A minibinder against a DUF4440 domain-containing protein

The binder covers a mixed surface on its target, a DUF4440 domain-containing protein from the Erythrobacter/Porphyrobacter group. A helix offers small and polar side chains, the loop after it is hydrophobic, and neighbouring strands carry both nonpolar and charged residues.

Target sequence: MKALLTAAALLTAAPLAAEPTPDRNAEEAAVVATVEAFMRGLAAKDAAAMRAQVTEPGFVAKVEERDGADRVGLIPMAQLIASVSSIPVPVSEPLHGEVVTVDGPVASVRADYDFIIDGKRSHCGVDIFTLMRIDGAWKIATITYSHLTTGCGAEQ

Starting binder, 75 residues: MTVEEALELLEENRDKPDRIVDDGDFKIYFYKLLDDDGNEVHIQAFIDDDGDIDDDNALIFYKDGDKWHWVYGFI

At the outset, the binder's strands lie against target helix residues Gln79, Ser83 and Ser86 and the loop from Ile87 to Val89. Its tail, Gly73 to Ile75, meets the target's strands through packing and backbone hydrogen bonds. All structures and outcomes here come from computation, and none has been measured.

1. Gln44Phe/Phe74Trp ranks lower than the start, which remains the working design. Binder Trp74 touches the same target residues as phenylalanine did. Binder Phe44 packs against target Ser86 and Pro88 but cannot supply glutamine's hydrogen bonds to Ser83, and binder Arg19 and Phe30 let go of Ser86. The lost polar contacts may outweigh the new packing.

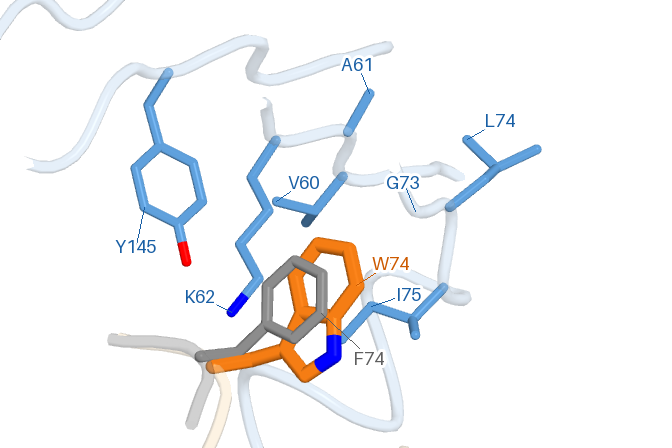
Phe74Trp, with the old side chain gray, the new one orange and target residues, including Val60, Lys62 and Tyr145, blue. The close-ups each come from a single predicted structure, whose polar contacts are dashed; only those that persist from model to model count as bonds in the text.

2. With Tyr72Asp/Phe74Met, predicted binding is stronger, and this mutant becomes the working design. Binder Tyr72 rested against target Arg66, whereas aspartate forms salt bridges with Arg66 and Arg71, despite the target's nearby Glu64. The flexible binder Met74 keeps most of the ring's contacts. Charge pairing is a plausible source of the gain, though neither swap is tested alone.

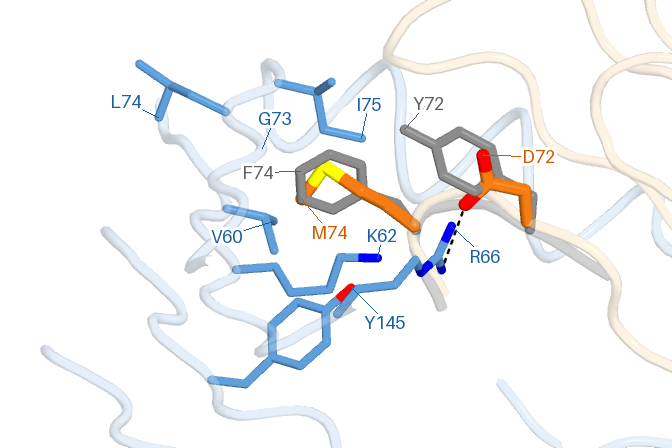
Tyr72Asp/Phe74Met beside target Val60, Lys62, Arg66 and Tyr145.

3. Phe26Leu/Phe30Val/Gln44Phe/Leu59Arg has a strongly negative predicted effect. The mutant cannot be placed reliably, so only the old contacts offer clues. The swaps remove two rings from the target helix, give up the side chain bonded to its Ser83, and put a charge where leucine met target Ile87.

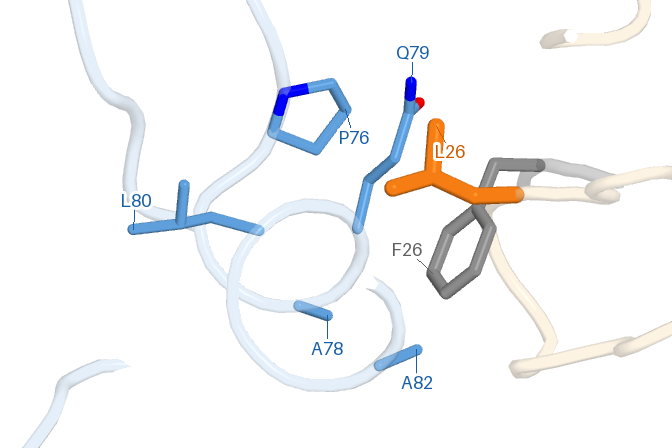
Phe26Leu, overlaid on the earlier design's pose, near target Ala78, Gln79 and Ala82.

4. Predicted affinity decreases with Phe26Met/Gly73Tyr. Binder Phe26 covered target Ala78, Gln79 and Ala82, while methionine engages only Gln79. Binder Tyr73 loses glycine's backbone hydrogen bond to target Lys62 and finds no lasting partner, and the binder shifts. Glycine may allow a tail conformation that a bulky residue resists.

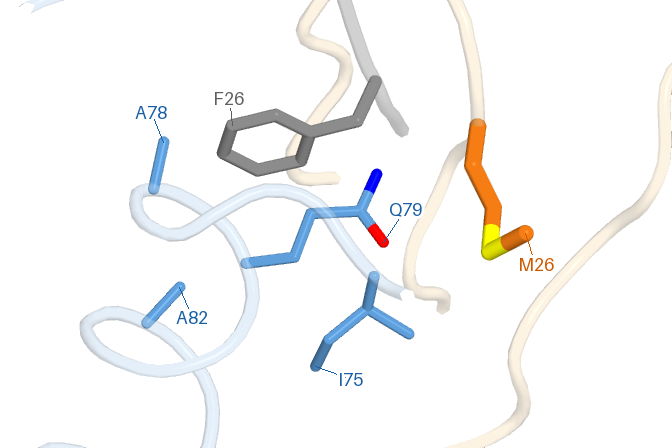
Phe26Met beside target Ile75, Ala78, Gln79 and Ala82.

5. Phe26Asp/Ile75Val gives weaker predicted binding. Binder Asp26 loses the ring's hold on the target helix, whose alanines offer a carboxylate little. Binder Val75 keeps target Phe115 and the backbone bond to Tyr145, but no longer packs against Val84 or His123. From this mutant alone, either loss could be responsible.

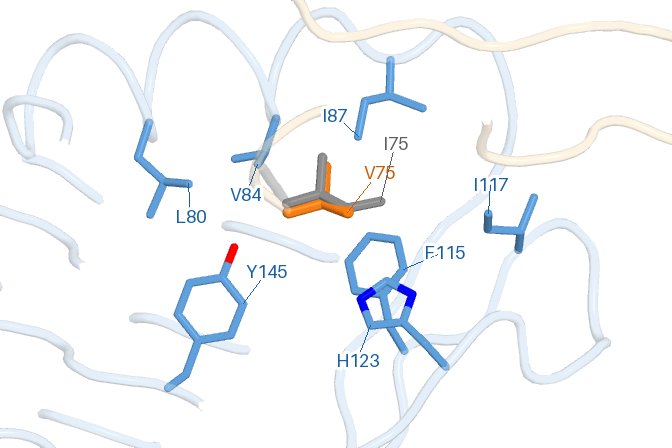
Ile75Val among target Val84, Phe115, His123 and Tyr145.

6. Gln44Glu/Lys67Glu/Val71Ile/Ile75Val ranks higher and becomes the working design. Binder Lys67 only grazed target Asp118, but glutamate forms a salt bridge with target Lys120, so the charge reversal appears to suit this spot. Binder Glu44 still hydrogen-bonds to target Ser83, though no longer to its backbone, and binder position 71 has no stable contact either way. Val75 sheds the same packing as in mutant 5, hinting that Phe26Asp was the liability there.

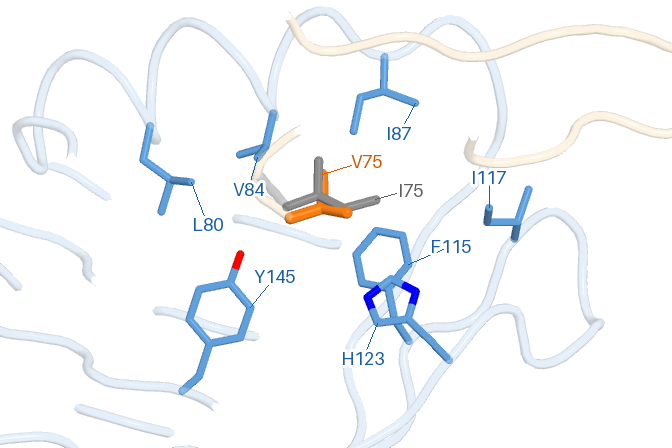
Ile75Val with target Val84, Ile87, Phe115 and Tyr145.

7. For Arg19Ser/Met74Gln, predicted binding is far weaker. Binder Ser19 loses arginine's hydrogen bond to target Ser86. Binder Gln74 bonds to target Lys62 but abandons methionine's broad packing, which included target Val60, Ile75 and Tyr145, and the binder moves. An amide probably fits this largely nonpolar patch poorly, although both swaps may contribute.

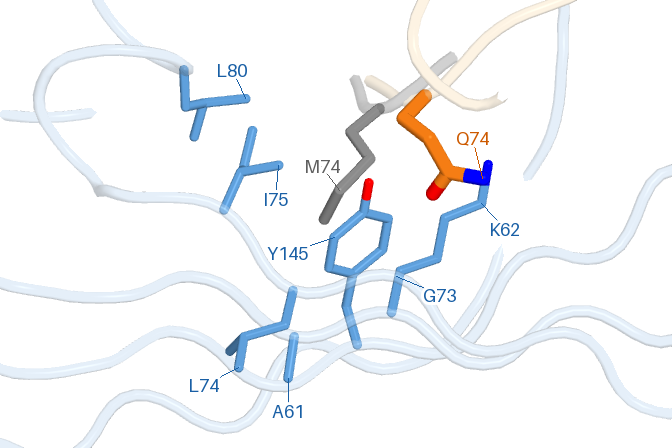
Met74Gln near target Ala61, Lys62, Ile75 and Tyr145.

8. The predicted effect of His42Tyr/Trp70Leu is positive, and both swaps enter the working design. Binder His42 lay against target Pro88; the longer tyrosine also reaches Ile87 and hydrogen-bonds to the backbone of Ser86. Binder Leu70 only brushes the region of target His147, where tryptophan had packed. Elsewhere, binder Ile28, Phe46 and Val75 gain contacts with target Ser83, Ile75 and His123, respectively, suggesting a closer overall fit.

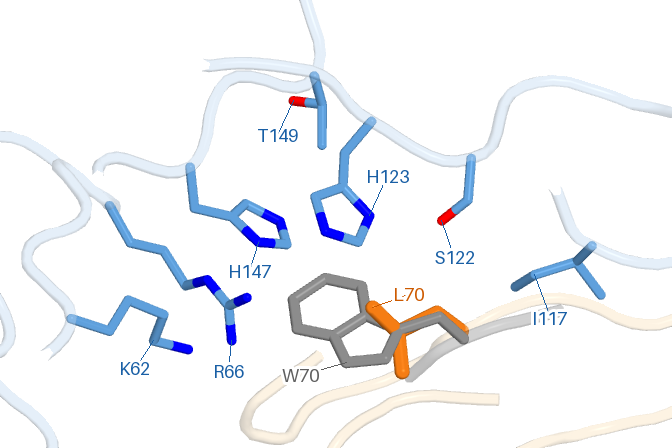
Trp70Leu near target Ile117, Ser122, His123 and His147.

9. Phe61Tyr/Trp68Phe ranks far lower. Binder Phe61 sat among target Ile87, Val89 and Ile117, while tyrosine meets only Pro88, perhaps because its hydroxyl is costly to bury in that hydrophobic cluster. Binder Phe68 keeps target Val89 and adds Pro88, but binder Tyr42 loses its bond to the target backbone.

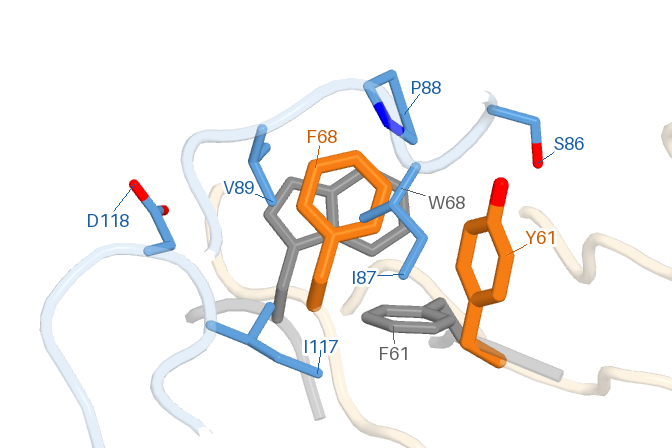
Phe61Tyr/Trp68Phe beside target Ile87, Pro88, Val89 and Ile117.

10. With Tyr42Glu/Glu44His/Met74Phe/Val75Ile, predicted affinity decreases sharply. Binder Glu42 retains target Pro88 but loses Ile87 and the bond to the Ser86 backbone. Binder His44, Phe74 and Ile75 each add contacts, yet these do not rescue the mutant. A charge replacing a ring beside the hydrophobic loop is one likely cost.

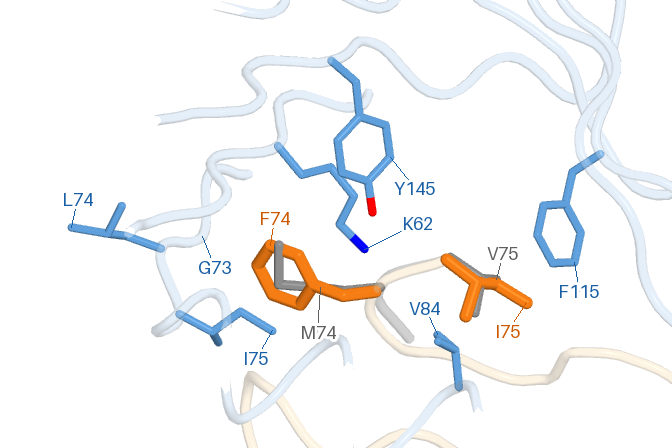
Met74Phe/Val75Ile among target Lys62, Val84, Phe115 and Tyr145.

11. Tyr42Met/Glu44Ser makes predicted binding much weaker. Binder Met42 touches target Pro88 and Val89 in place of tyrosine's hold on Ser86, Ile87 and Pro88. Binder Ser44 scarcely reaches target Ser83, and binder Arg19 loses its bond to Ser86. Hydrogen bonding to this end of the helix seems to matter.

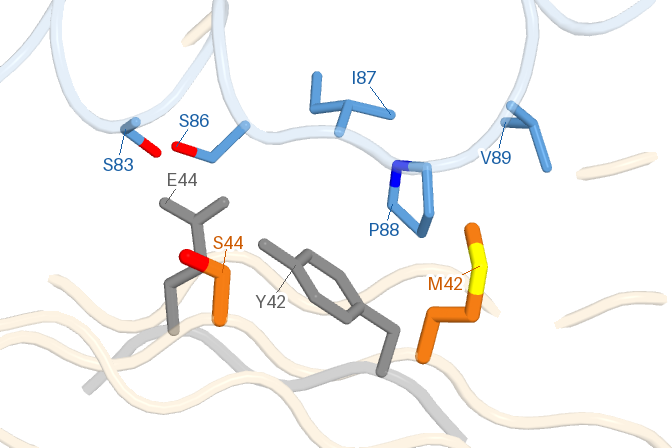
Tyr42Met/Glu44Ser beside target Ser83, Ser86, Ile87 and Pro88.

12. Val21Leu/Asp23Glu leaves predicted binding essentially unchanged, and the working design stays as it is. Neither binder position had a lasting target contact. Leu21 now just skims target Ala82 and Glu23 remains free, consistent with conservative swaps at the rim of an interface.

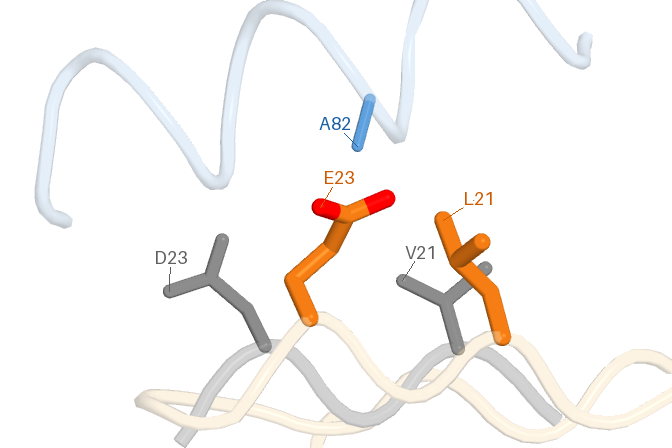
Val21Leu/Asp23Glu with target Ala82.

13. Glu44Gln/Val75Ile has a large negative predicted effect. Binder Gln44 regains its bond to the backbone of target Ser83, and binder Ile75 again packs against target Val84 and His123. Only the contact of binder Tyr42 with target Ile87 is lost, so the contacts explain the drop poorly. Since both swaps undo parts of mutant 6, at least one of Glu44 and Val75 matters in this design.

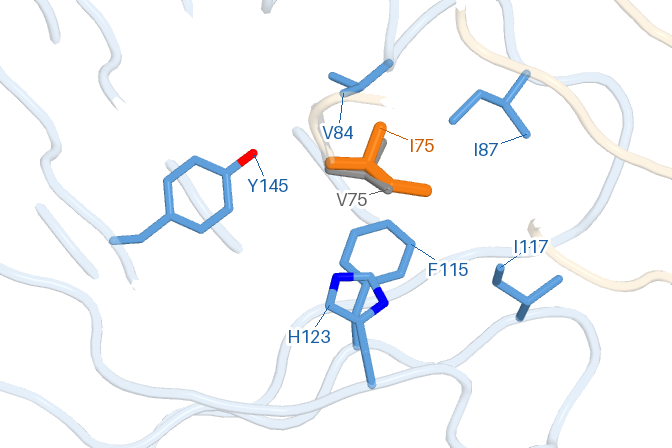
Val75Ile among target Val84, Phe115, His123 and Tyr145.

14. Asn57Glu/Ile71Phe ranks lower. Binder Glu57 loses asparagine's faint contact with target Gly73 to Ile75, while binder position 71 grazes target Arg66 as before. The cost may be indirect: binder Tyr42 loses target Ser86 and Ile87, and gains elsewhere, including a salt bridge from binder Asp56 to Arg66, do not compensate.

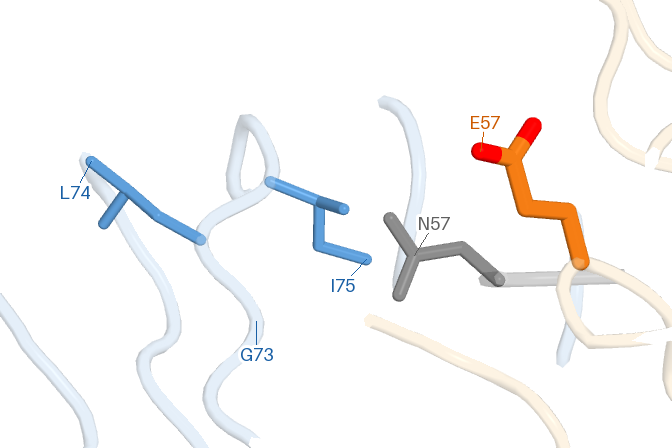
Asn57Glu near target Gly73, Leu74 and Ile75.

15. Predicted affinity decreases for Leu59Ile/Ile71Phe/Asp72Tyr/Met74Phe. Binder Ile59 loses leucine's contact with target Ile87, and binder Phe71 has no steady partner. Binder Tyr72 trades the salt bridge to target Arg66 for packing, while Phe74 gains target Tyr145 and loses Ala61. The result agrees with mutant 2, though the swaps at binder positions 59 and 71 may share the cost.

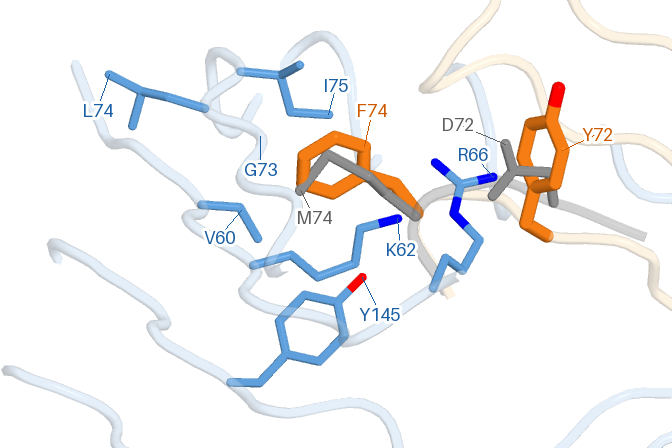
Asp72Tyr/Met74Phe beside target Val60, Lys62, Arg66 and Tyr145.

16. With Ile28Leu/Val75Met, predicted binding is far weaker. Binder Ile28 spanned target Gln79, Ala82 and Ser83, but leucine keeps only Ala82. Binder Met75 retains the backbone bonds and extends to target Val84 and Ile87, while binder Phe46 loses target Ile75. Thinner helix packing, a terminal side chain too large for a good fit, or both could be the cause.

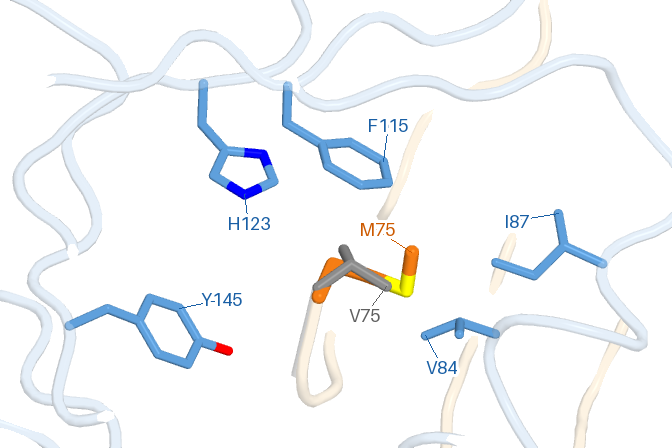
Val75Met among target Val84, Ile87, Phe115 and Tyr145.

The best design is mutant 8, which ranks far higher than the start. It gathers the swaps of mutants 2, 6 and 8: His42Tyr/Gln44Glu/Lys67Glu/Trp70Leu/Val71Ile/Tyr72Asp/Phe74Met/Ile75Val.

Final sequence: MTVEEALELLEENRDKPDRIVDDGDFKIYFYKLLDDDGNEVYIEAFIDDDGDIDDDNALIFYKDGDEWHLIDGMV

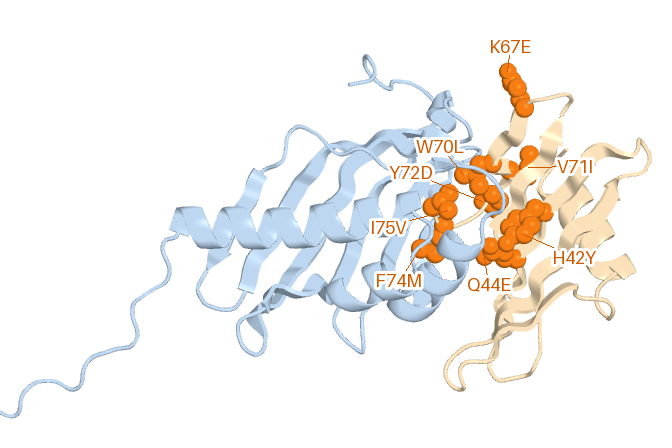
The final complex, with the target pale blue, the binder pale orange and side chains that differ from the start as orange spheres.

Over the target's helix and hydrophobic loop, the predictions favor a nonpolar binder face of Phe26, Ile28, Phe30, Phe46, Leu59, Phe61 and Trp68. Within it, they favor side chains that can hydrogen-bond to the helix: binder Arg19 and Tyr42 to target Ser86, and binder Glu44 to target Ser83. Acidic residues at binder positions 67 and 72 pair with target Lys120 and Arg66. The preferred binder tail has glycine at 73, a flexible nonpolar methionine at 74 and a compact valine at 75, with backbone bonds to target Lys62, His123 and Tyr145.

The predictions disfavor mutants that remove the ring at binder position 26 or 42, add a hydroxyl at 61, make 74 polar, or enlarge Gly73 or Val75. Because the swaps come in groups, each preference is an inference. Added contacts alone are a poor guide, since several mutants pack more extensively at the tail and still rank lower.